The binder covers a patch of its target where helices meet loops. Much of it is hydrophobic, with tryptophan, tyrosine, phenylalanine, methionine and proline side chains exposed, but acidic residues and free backbone groups lie along its edges. The target is a YqcC family protein from Salinimonas, and the binder is a small three-helix protein. The structures and binding effects described here are all computed, and only experiments could confirm them.

Target sequence: MLYCAANYHQTIFCVPDKAFIQNQLTKIEQYLKQENLWSAKVPSDAAMSSATPFAADAMPFEQWLQFIYIPKMRDYLAQNDWVPDNMQVAPMAHEVFASNHLTLTHLLMTLDNLSRAKND

Starting binder sequence: MSAEEFISMLVSQVRFFLPDPGVHKKDLVELYTGGREISDDERRELLAEIERQAERFPPDSRPRRALLDLRAYLRRQ

The predicted pose of the binder on its target:
């Protein structure tokens, strides 16, 4: 979804907005469910408190997406108009999945790229 | 994964996702190498990238402190 507006010269321009970001998160969730990567079990309190990037010592990457990334991003968007700046999550997806699940990697890459596009 | 990608991912994790930025440095190195012993070339590449990216952050900021802690760990290895 894009926000489209006219300026005072009736020039139409479109940029992604908060609703687009929320939809990207929904697409990631739906992909995880459709591909049987969505877990019915919540990780332990210790795993949820991991001090390792992506909780790599405590859960698979897809569970980090489900239980940490998506909820934190939704919570951030509830209090902000955009994603956190300078995110870098897609390289981990590429490391874990390589050429598998490229749709997921591309959805994450879109969010990483948008996290840098607002720096103007 | 390249040193640039890895250090950028660490910065992002420290800023937004980790509950406390006290990251275990041995675990970071294992994540970078896939569980292998780090080579001298890999250590040199990480150290160079830490120097490049740490300059982008204010003194005493959480990402800069995390990078300098990793630098100190790598220098002791």
């Amino acid at each position: 979804m894009l926000y489209c507006a006219a300026n005072y010269h009736q020039t139409i321009f479109c940029v992604p907005d908060k609703a687009f970001i929320q939809n990207q998160l929904t697409k990631i969730e739906q992909y995880l469910k459709q591909e049987n990567l969505w877990s019915a079990k919540v990780p332990s309190d210790a795993a949820m408190s991991s001090a390792t990037p992506f909780a790599a010592d405590a859960m698979p990457f897809e569970q980090w997406l489900q239980f940490i990334y998506i909820p934190k991003m939704r919570d951030y968007l509830a209090q902000n108009d955009w994603v956190p700046d300078n995110m870098q999550v897609a390289p981990m997806a590429h490391e874990v999945f390589a050429s598998n699940h490229l749709t997921l990697t591309h959805l994450l890459m879109t969010l990483d790229n948008l996290s840098r596009a607002k720096n103007d | 994964m390249s040193a640039e990608e890895f250090i950028s991912m660490l910065v992002s994790q420290v800023r937004f996702f980790l509950p406390d930025p006290g990251v275990h440095k041995k675990d970071l190195v294992e994540l970078y190498t896939g569980g292998r012993e780090i080579s001298d070339d890999e250590r040199r590449e990480l150290l160079a990238e830490i120097e490049r990216q740490a300059e982008r952050f204010p003194p005493d900021s959480r990402p800069r402190r995390a990078l300098l802690d990793l630098r100190a760990y790598l220098r002791r290895q």

In the starting model, the binder's first helix does most of the work. Its Phe17 sits among the target's Trp64, Tyr69 and Lys72, Met9 reaches Phe54, Gln88, Pro91 and Met92, and Gln13 lies against Pro53 and Phe54 while its side chain hydrogen-bonds to the backbone of Phe54. Binder Arg15 forms a salt bridge with target Asp85. The loop after this helix meets the target around Ala51, and the second helix adds Leu28 against Pro53 and Leu31 against Met92.

Each candidate below is compared with the best design so far, which at first is the starting design.

## Candidate 1: positions 5 and 16

The changes are glutamine in place of Glu5 and tyrosine in place of Phe16, both on the binder's first helix. Glu5 rests against target Pro91, and Phe16 against Pro84 and Asp85.

With both changes in place, binding is predicted to rise clearly, so this becomes the best design so far. Gln5 now meets Gln88, while Tyr16 keeps its neighbors, adds Tyr76 and hydrogen-bonds through its side chain to the backbone of Asp85. That bond is a likely help, since phenylalanine has no hydroxyl to make it, but the two changes share the credit.

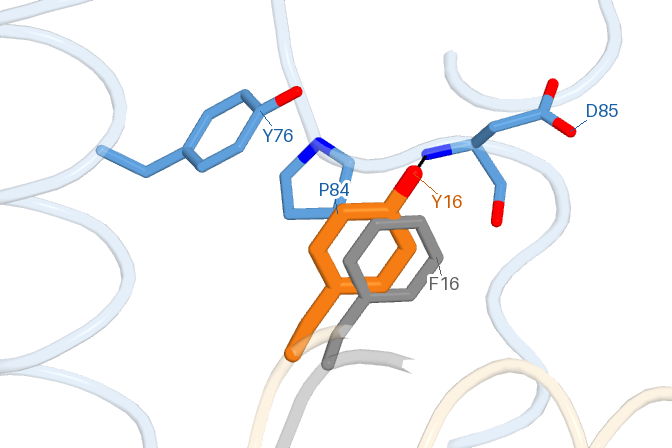
Tyrosine in place of binder Phe16, with the old side chain in gray, the new one in orange and target residues Tyr76, Pro84 and Asp85 in blue. The close-ups each come from a single predicted structure, whose polar contacts are dashed; the text follows the consensus of the predictions, so the two can differ.

## Candidate 2: positions 5 and 24

Here glutamate returns in place of Gln5, and tyrosine goes in place of His24. Gln5 touches target Gln88. His24, in the loop after the first helix, only grazes Ala51 and Thr52.

Computed for this pair: much weaker binding to the target. The best design so far stays as it was. The model can't settle on a position for either new residue, so there are no contacts to read. The starting design already had glutamate at 5, so the bulkier tyrosine is perhaps the likelier problem, though neither change is tested alone.

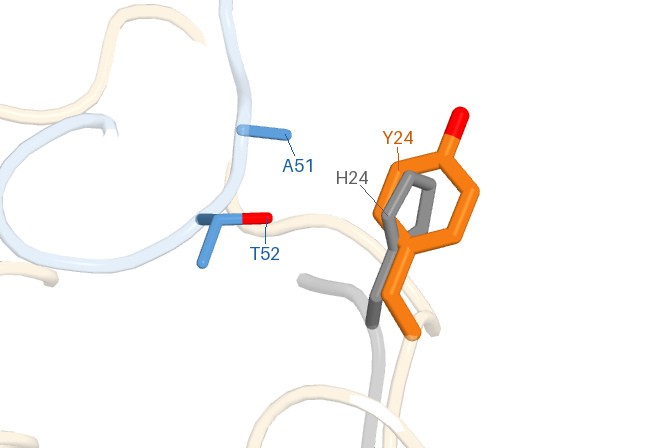
Tyrosine in place of binder His24, near target residues Ala51 and Thr52.

## Candidate 3: positions 4 and 28

Serine goes in place of Glu4 and methionine in place of Leu28. Glu4, on the first helix, makes slight contact with target Gln88. Leu28, on the second helix, sits against Pro53.

For this mutant, predicted target binding is diminished, and the design is not carried forward. Met28 still covers Pro53, but Ser4 has no lasting contact, probably because serine is too short to reach. Nearby, binder Met1 shifts from Pro91 to Glu95 and Met9 lets go of Pro53.

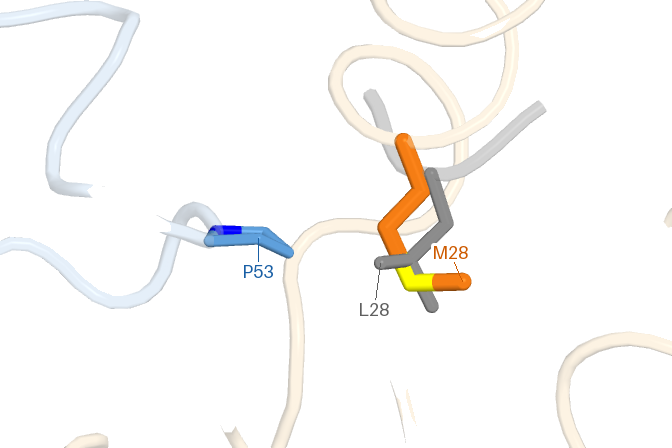
Methionine in place of binder Leu28, beside target residue Pro53.

## Candidate 4: positions 17 and 27

The changes are methionine in place of Phe17 and lysine in place of Asp27. Phe17 lies in a pocket of target Trp64, Tyr69, Lys72, Met73 and Met87. Asp27, on the second helix, hydrogen-bonds to Thr52 but sits close to Asp57, which is also negative.

Methionine 17 with lysine 27: binding is predicted to hold about steady against the best design so far, which is kept. Met17 retains every pocket neighbor, plausibly because it too is large and hydrophobic. Lys27 gives up Thr52 and lies against Asp57 instead.

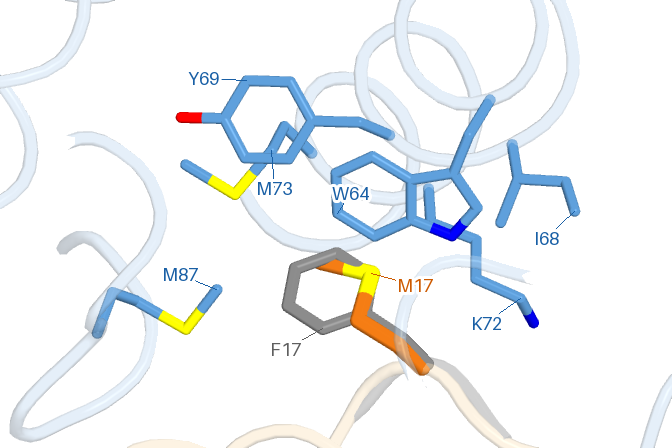
Methionine in place of binder Phe17, among target residues Trp64, Ile68, Tyr69, Lys72, Met73 and Met87.

## Candidate 5: positions 18 and 24

This candidate has glycine in place of Leu18 and methionine in place of His24, both in the loop after the first helix. Leu18 presses on target Ala51 and Thr52, which His24 only brushes.

What this variant does to binding, relative to the best design so far, is reduce it sharply, by the model's estimate. It is dropped. Neither new residue has a dependable modelled position. Glycine has no side chain to replace leucine's hydrophobic contact, which may be part of the trouble.

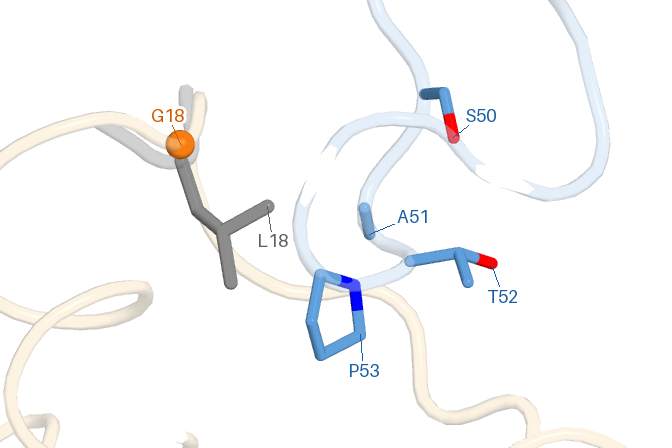
Glycine in place of binder Leu18, near target residues Ser50, Ala51, Thr52 and Pro53.

## Candidate 6: positions 15 and 31

Isoleucine goes in place of both Arg15 and Leu31. Arg15, on the first helix, holds its salt bridge with target Asp85, and Leu31, on the second, touches Pro53 and Met92.

For this double variant, the predicted strength of binding shrinks a great deal, and the best design so far remains. The model offers no trustworthy placement for either isoleucine. Isoleucine has no charge to pair with Asp85, but this pair can't show whether that loss or the one at 31 matters more.

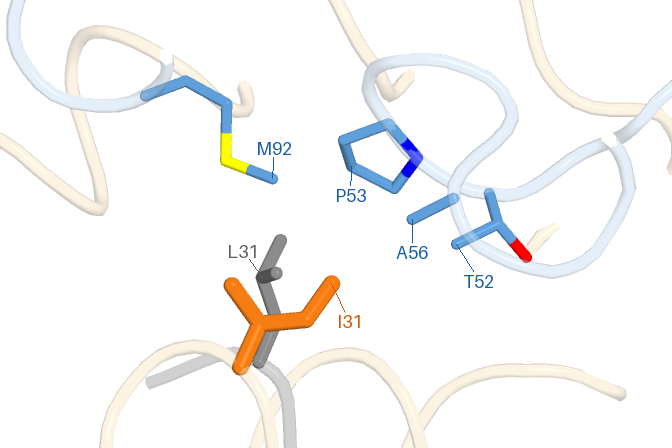
Isoleucine in place of binder Leu31, laid onto the earlier design's pose, with target residues Thr52, Pro53, Ala56 and Met92.

## Candidate 7: positions 12 and 18

Leucine goes in place of Ser12 and phenylalanine in place of Leu18. Ser12, on the first helix, lightly touches target Asp85, Asn86 and Met87. Leu18 covers Ala51 and Thr52.

With these two in place, binding is predicted to fall steeply, so neither change is kept. Again the new side chains have no reliable position. Both are bigger than the ones they replace, so crowding is a reasonable guess, but the model can't say at which site.

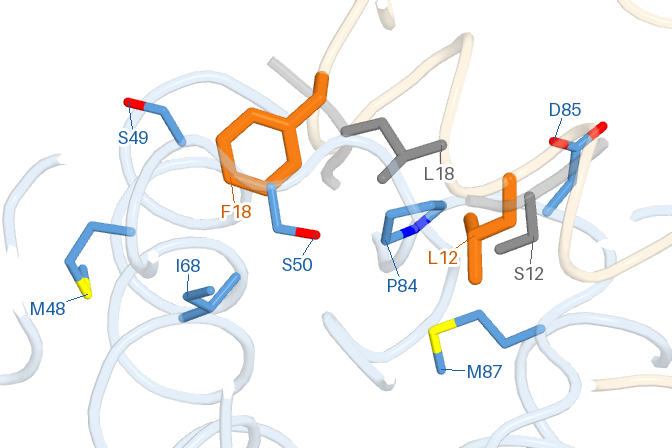
Phenylalanine in place of binder Leu18 and leucine in place of Ser12, with target residues Met48, Ser49, Ser50, Ile68, Pro84, Asp85 and Met87.

## Candidate 8: positions 13 and 18

The changes are glutamate in place of Gln13 and isoleucine in place of Leu18. Gln13 lies on target Pro53 and Phe54 and hydrogen-bonds to the backbone of Phe54. Leu18 sits on Ala51 and Thr52.

Computed for this pair: far weaker binding to the target, and the best design so far stands. Yet Glu13 keeps its contacts and hydrogen bond and even adds Trp64, while Ile18 trades Thr52 for Pro53. Tyr16 does lose Tyr76. The contacts don't account for so large a drop, though a negative charge among hydrophobic neighbors may be costly.

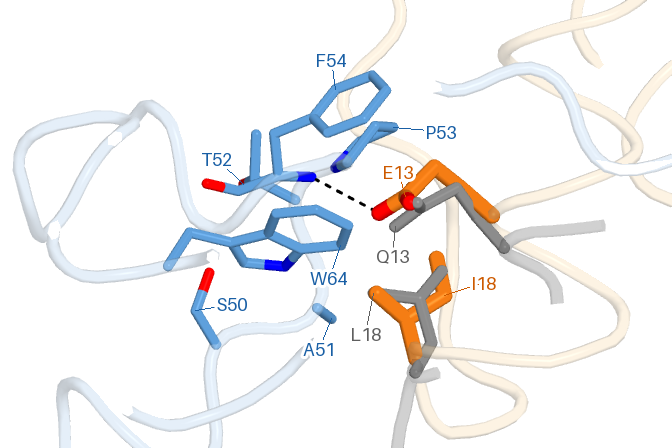
Glutamate in place of binder Gln13 and isoleucine in place of Leu18, near target residues Ser50, Ala51, Thr52, Pro53, Phe54 and Trp64.

## Candidate 9: positions 16 and 55

Phenylalanine returns in place of Tyr16, and aspartate goes in place of Glu55. Tyr16 touches target Tyr76, Pro84 and Asp85 and hydrogen-bonds to the backbone of Asp85. Glu55, on the third helix, has no lasting contact with the target.

For this mutant, the target binding is predicted to be diminished, and it is set aside. Phe16 keeps only Pro84, and Phe17 loses Met87. Asp55 is as uninvolved as Glu55 was, so the missing hydroxyl at 16 is the likelier cause.

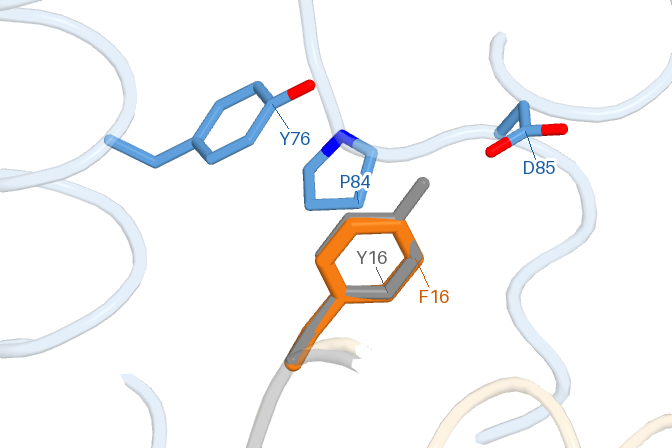
Phenylalanine in place of binder Tyr16, with target residues Tyr76, Pro84 and Asp85.

## Candidate 10: positions 13 and 27

Glutamate again goes in place of Gln13, now with glutamine in place of Asp27. Gln13 has its contacts with target Pro53 and Phe54, including the hydrogen bond. Asp27 bonds to Thr52 near the like-charged Asp57.

Glutamate 13 with glutamine 27: binding is predicted to deteriorate badly versus the best design so far, which is unchanged. Glu13 once more keeps its old contacts and gains Trp64, and Gln27 still bonds to Thr52 while touching Asp57. The contacts look sound and don't explain the result. The added charge at 13 remains a suspect.

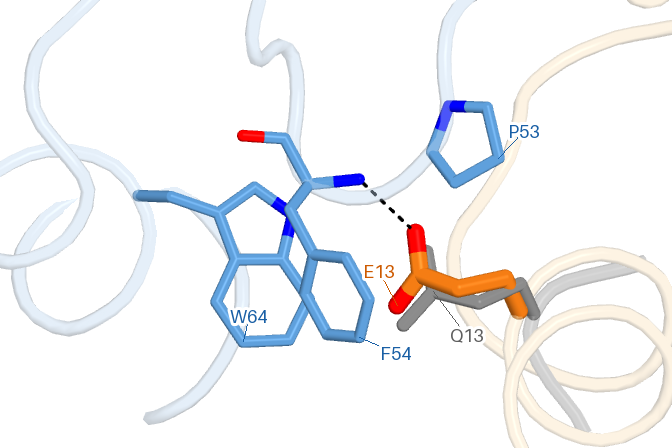
Glutamate in place of binder Gln13, beside target residues Pro53, Phe54 and Trp64.

## Candidate 11: positions 15 and 19

Leucine goes in place of Arg15 and phenylalanine in place of Pro19. Arg15 pairs with target Asp85, and Pro19, in the loop, rests on Ser49.

What this variant does to binding is, in the prediction, reduce it heavily, so it goes no further. Neither residue can be placed with confidence. Phenylalanine is much bulkier than proline and may not fit beside Ser49, but the lost charge at 15 can't be excluded.

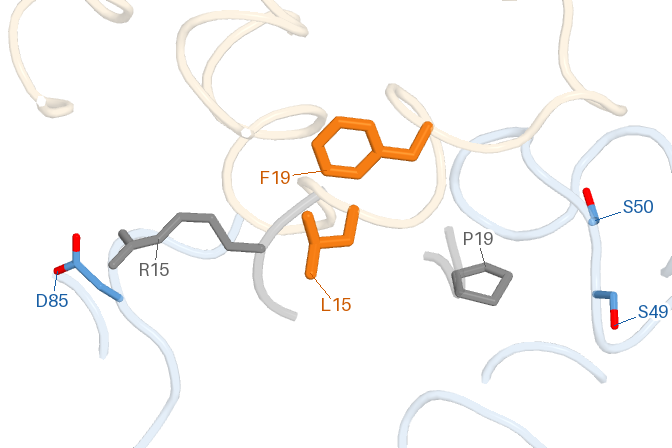
Leucine in place of binder Arg15 and phenylalanine in place of Pro19, laid onto the earlier design's pose, with target residues Ser49, Ser50 and Asp85.

## Candidate 12: positions 22 and 28

The changes are glutamate in place of Gly22 and alanine in place of Leu28. Gly22, in the loop, grazes target Ala51. Leu28 lies against Pro53.

For this variant, the predicted strength of binding grows clearly, and it becomes the best design so far, with both changes carried forward. Glu22 still only grazes Ala51, and the smaller Ala28 still reaches Pro53. Met1 swaps Pro91 for Glu95, where its backbone also hydrogen-bonds. Less bulk at 28 may suit this spot, though the credit is shared.

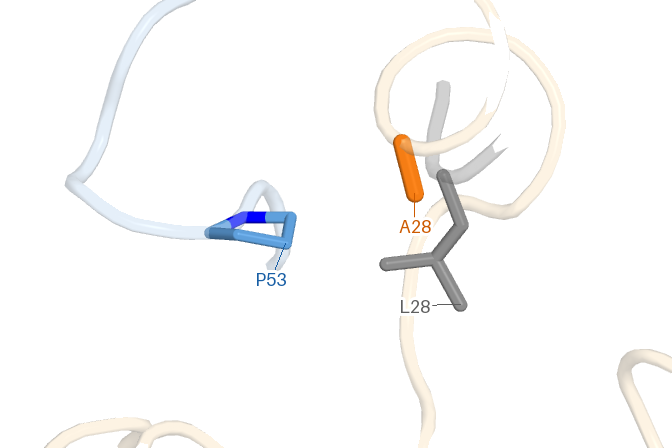
Alanine in place of binder Leu28, beside target residue Pro53.

## Candidate 13: positions 1 and 15

Asparagine goes in place of Met1 and tyrosine in place of Arg15. Met1 touches target Glu95 and hydrogen-bonds to it through its backbone, while Arg15 has its salt bridge with Asp85.

With both in place, binding is predicted to fall far, and the best design so far is kept. Neither new residue holds a steady contact. Ser8 also loses Gln88 and Val23 loses Pro53, while Met9 gains Pro53. Asparagine is shorter than methionine, which may cost it reach, but the pair can't be separated.

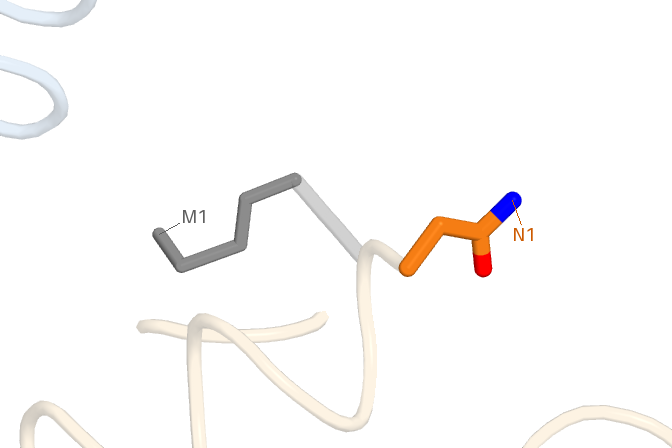
Asparagine in place of binder Met1, with the old binder laid onto the new pose and no target residue close enough to be drawn.

## Candidate 14: positions 18 and 23

Tyrosine goes in place of Leu18 and isoleucine in place of Val23. Both old residues are in the loop, Leu18 against target Ala51 and Val23 against Pro53.

Computed for this pair: much weaker binding to the target, so it is not adopted. Tyr18 in fact gains contacts, with Thr52, Pro53 and a hydrogen bond to the backbone of Ala51. Ile23, however, slips off Pro53 and only skims Ala51. Extra bulk in a tight loop may be the problem, as the new contacts alone would suggest otherwise.

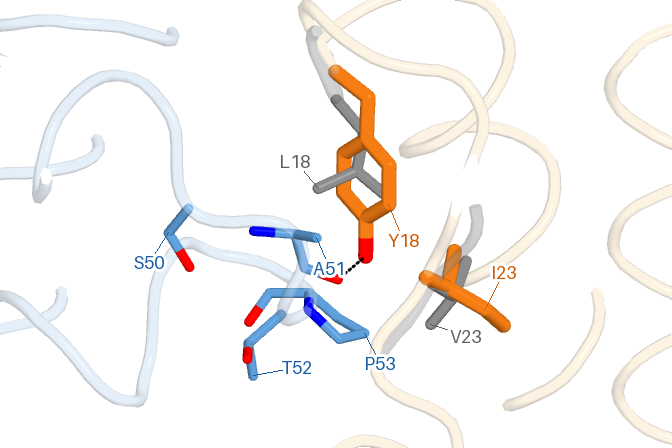
Tyrosine in place of binder Leu18 and isoleucine in place of Val23, near target residues Ser50, Ala51, Thr52 and Pro53.

## Candidate 15: positions 9 and 23

The changes are tryptophan in place of Met9 and tyrosine in place of Val23. Met9 spans target Phe54, Gln88, Pro91 and Met92, and Val23 covers Pro53.

For this mutant, predicted target binding is strongly diminished, and the best design so far holds its place. Trp9 keeps Phe54 and Gln88 but loses Pro91 and Met92, Tyr23 loses Pro53, and Met1 lets go of Glu95. A large, rigid ring probably can't follow the surface as flexible methionine does.

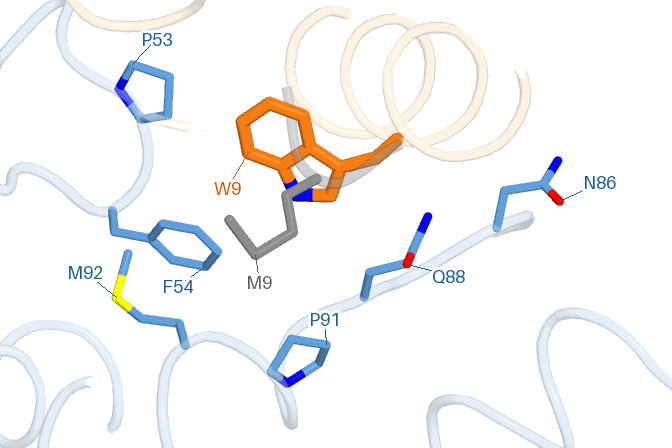
Tryptophan in place of binder Met9, with target residues Pro53, Phe54, Asn86, Gln88, Pro91 and Met92.

## Candidate 16: positions 16 and 19

Proline goes in place of Tyr16 and isoleucine in place of Pro19. Tyr16 touches target Pro84 and Asp85 and hydrogen-bonds to the backbone of Asp85. Pro19 sits on Ser49.

Proline 16 with isoleucine 19: binding is predicted to deteriorate severely versus the best design so far, which stays. The model has no firm placement for either residue. Proline is a poor fit within a helix, so the change at 16 could well disturb the whole first helix.

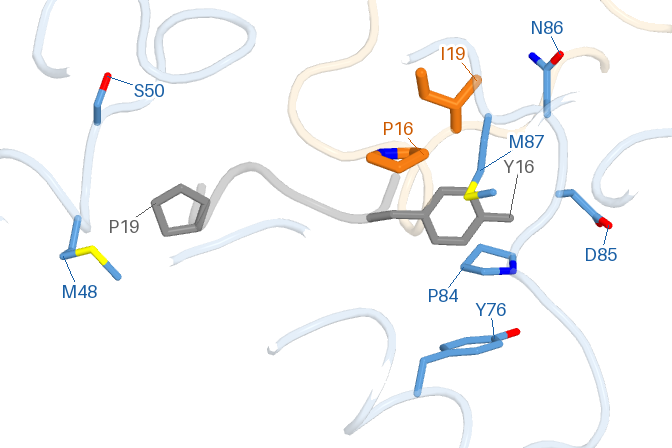
Proline in place of binder Tyr16 and isoleucine in place of Pro19, with target residues Met48, Ser50, Tyr76, Pro84, Asp85, Asn86 and Met87.

## Candidate 17: positions 16 and 22

Aspartate goes in place of both Tyr16 and Glu22. Tyr16 has its contacts with target Pro84 and Asp85 and its hydrogen bond, while Glu22 just grazes Ala51.

What this variant does to predicted binding is essentially nothing, and the best design so far is retained. That is surprising, because Asp16 keeps only Pro84, Arg15 loses its salt bridge and Met1 loses Glu95. Met9 gains Pro53, but the contacts don't really explain the balance. Perhaps a polar group at 16 is enough.

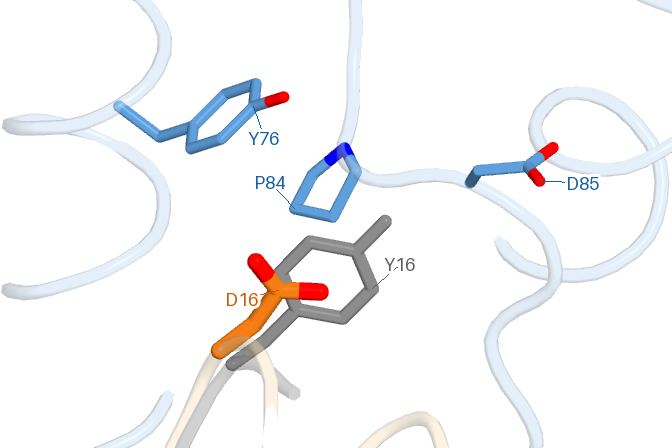
Aspartate in place of binder Tyr16, with target residues Tyr76, Pro84 and Asp85.

## Candidate 18: positions 5 and 17

Threonine goes in place of Gln5 and valine in place of Phe17. Gln5 touches target Pro91, and Phe17 touches Trp64, Tyr69 and Lys72.

For this variant, the predicted strength of binding persists at about the same level, so the best design so far is not replaced. Thr5 still meets Pro91. Val17 keeps Trp64 and Lys72 but not Tyr69, and Met1 loses its backbone hydrogen bond. Valine is smaller but still hydrophobic, which may be why the pocket tolerates it.

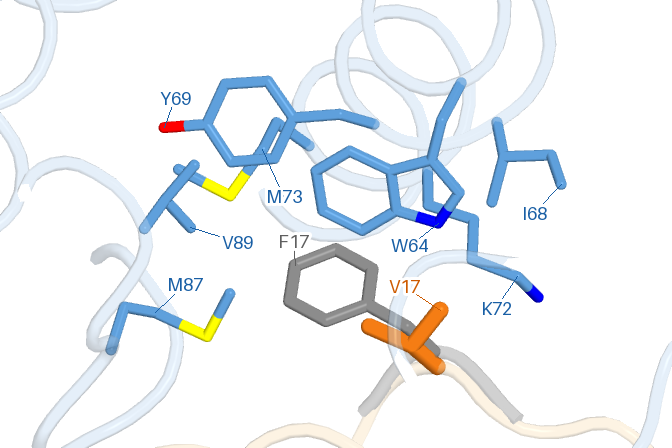
Valine in place of binder Phe17, among target residues Trp64, Ile68, Tyr69, Lys72, Met73, Met87 and Val89.

## Candidate 19: positions 15 and 27

Leucine goes in place of Arg15 and glycine in place of Asp27. Arg15 forms the salt bridge with target Asp85. Asp27 touches and hydrogen-bonds to Thr52, with the negative Asp57 close by.

With these changes in place, binding is predicted to rise clearly, and this is the new best design so far. Leu15 has no steady contact and Gly27 only grazes Thr52. Elsewhere, the Ser12 side chain now hydrogen-bonds to the backbone of Asn86 and Gln88, and Phe17 gains Ile68. Removing a like charge near Asp57 may help, but the two changes aren't separated.

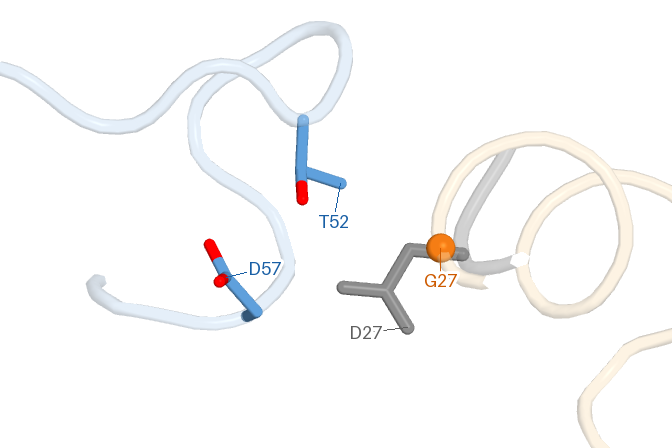
Glycine in place of binder Asp27, near target residues Thr52 and Asp57.

## The overall best

Candidate 19 is the overall best, and its binding is predicted to be far stronger than the starting design's. It carries Gln5, Leu15, Tyr16, Glu22, Gly27 and Ala28.

Final binder sequence: MSAEQFISMLVSQVLYFLPDPEVHKKGAVELYTGGREISDDERRELLAEIERQAERFPPDSRPRRALLDLRAYLRRQ

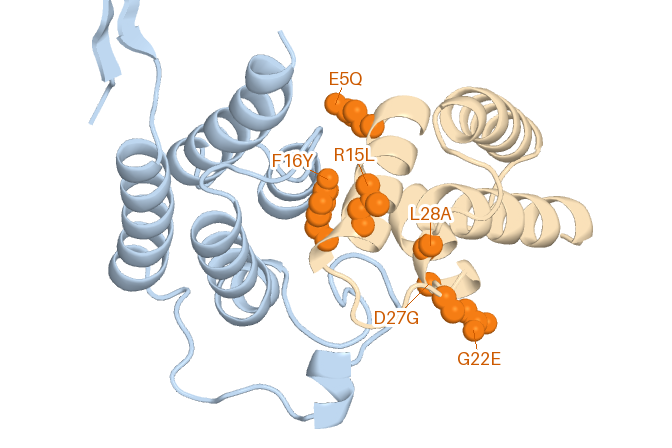
The whole final complex, with the target in pale blue, the binder in pale orange and the side chains that differ from the start as orange spheres.

## What this target wants from a binder

The predictions favor a first helix that is hydrophobic where it meets the target's pocket and polar where it meets exposed backbone. Position 17 fills the pocket around Trp64 and Lys72. It needs a hydrophobic side chain, but phenylalanine, methionine and valine all seem to serve. Met9 suits the stretch from Phe54 to Met92, and tryptophan there looks risky.

Position 16, beside Pro84 and Asp85, favors a polar group. Tyrosine does better than phenylalanine, aspartate about matches it, and proline is best avoided. Neutral glutamine looks right at 13, as both candidates with glutamate there fall far behind, though each carries a second change. Ser12 is worth keeping for its hydrogen bonds to the target's backbone.

In the loop, the predictions favor leaving Leu18, Pro19, Val23 and His24 alone. Every replacement tried at these positions comes out much worse, always with a partner change that shares the blame. On the second helix, small alanine at 28 looks better than leucine or methionine against Pro53, and Leu31 is best left against Met92.

Charge calls for more caution. The salt bridge from Arg15 to Asp85 looks dispensable, since leucine at 15 appears in the best design, yet other candidates without that arginine do badly. Near Asp57, a negative charge at 27 seems unnecessary, and glycine is the best-supported choice.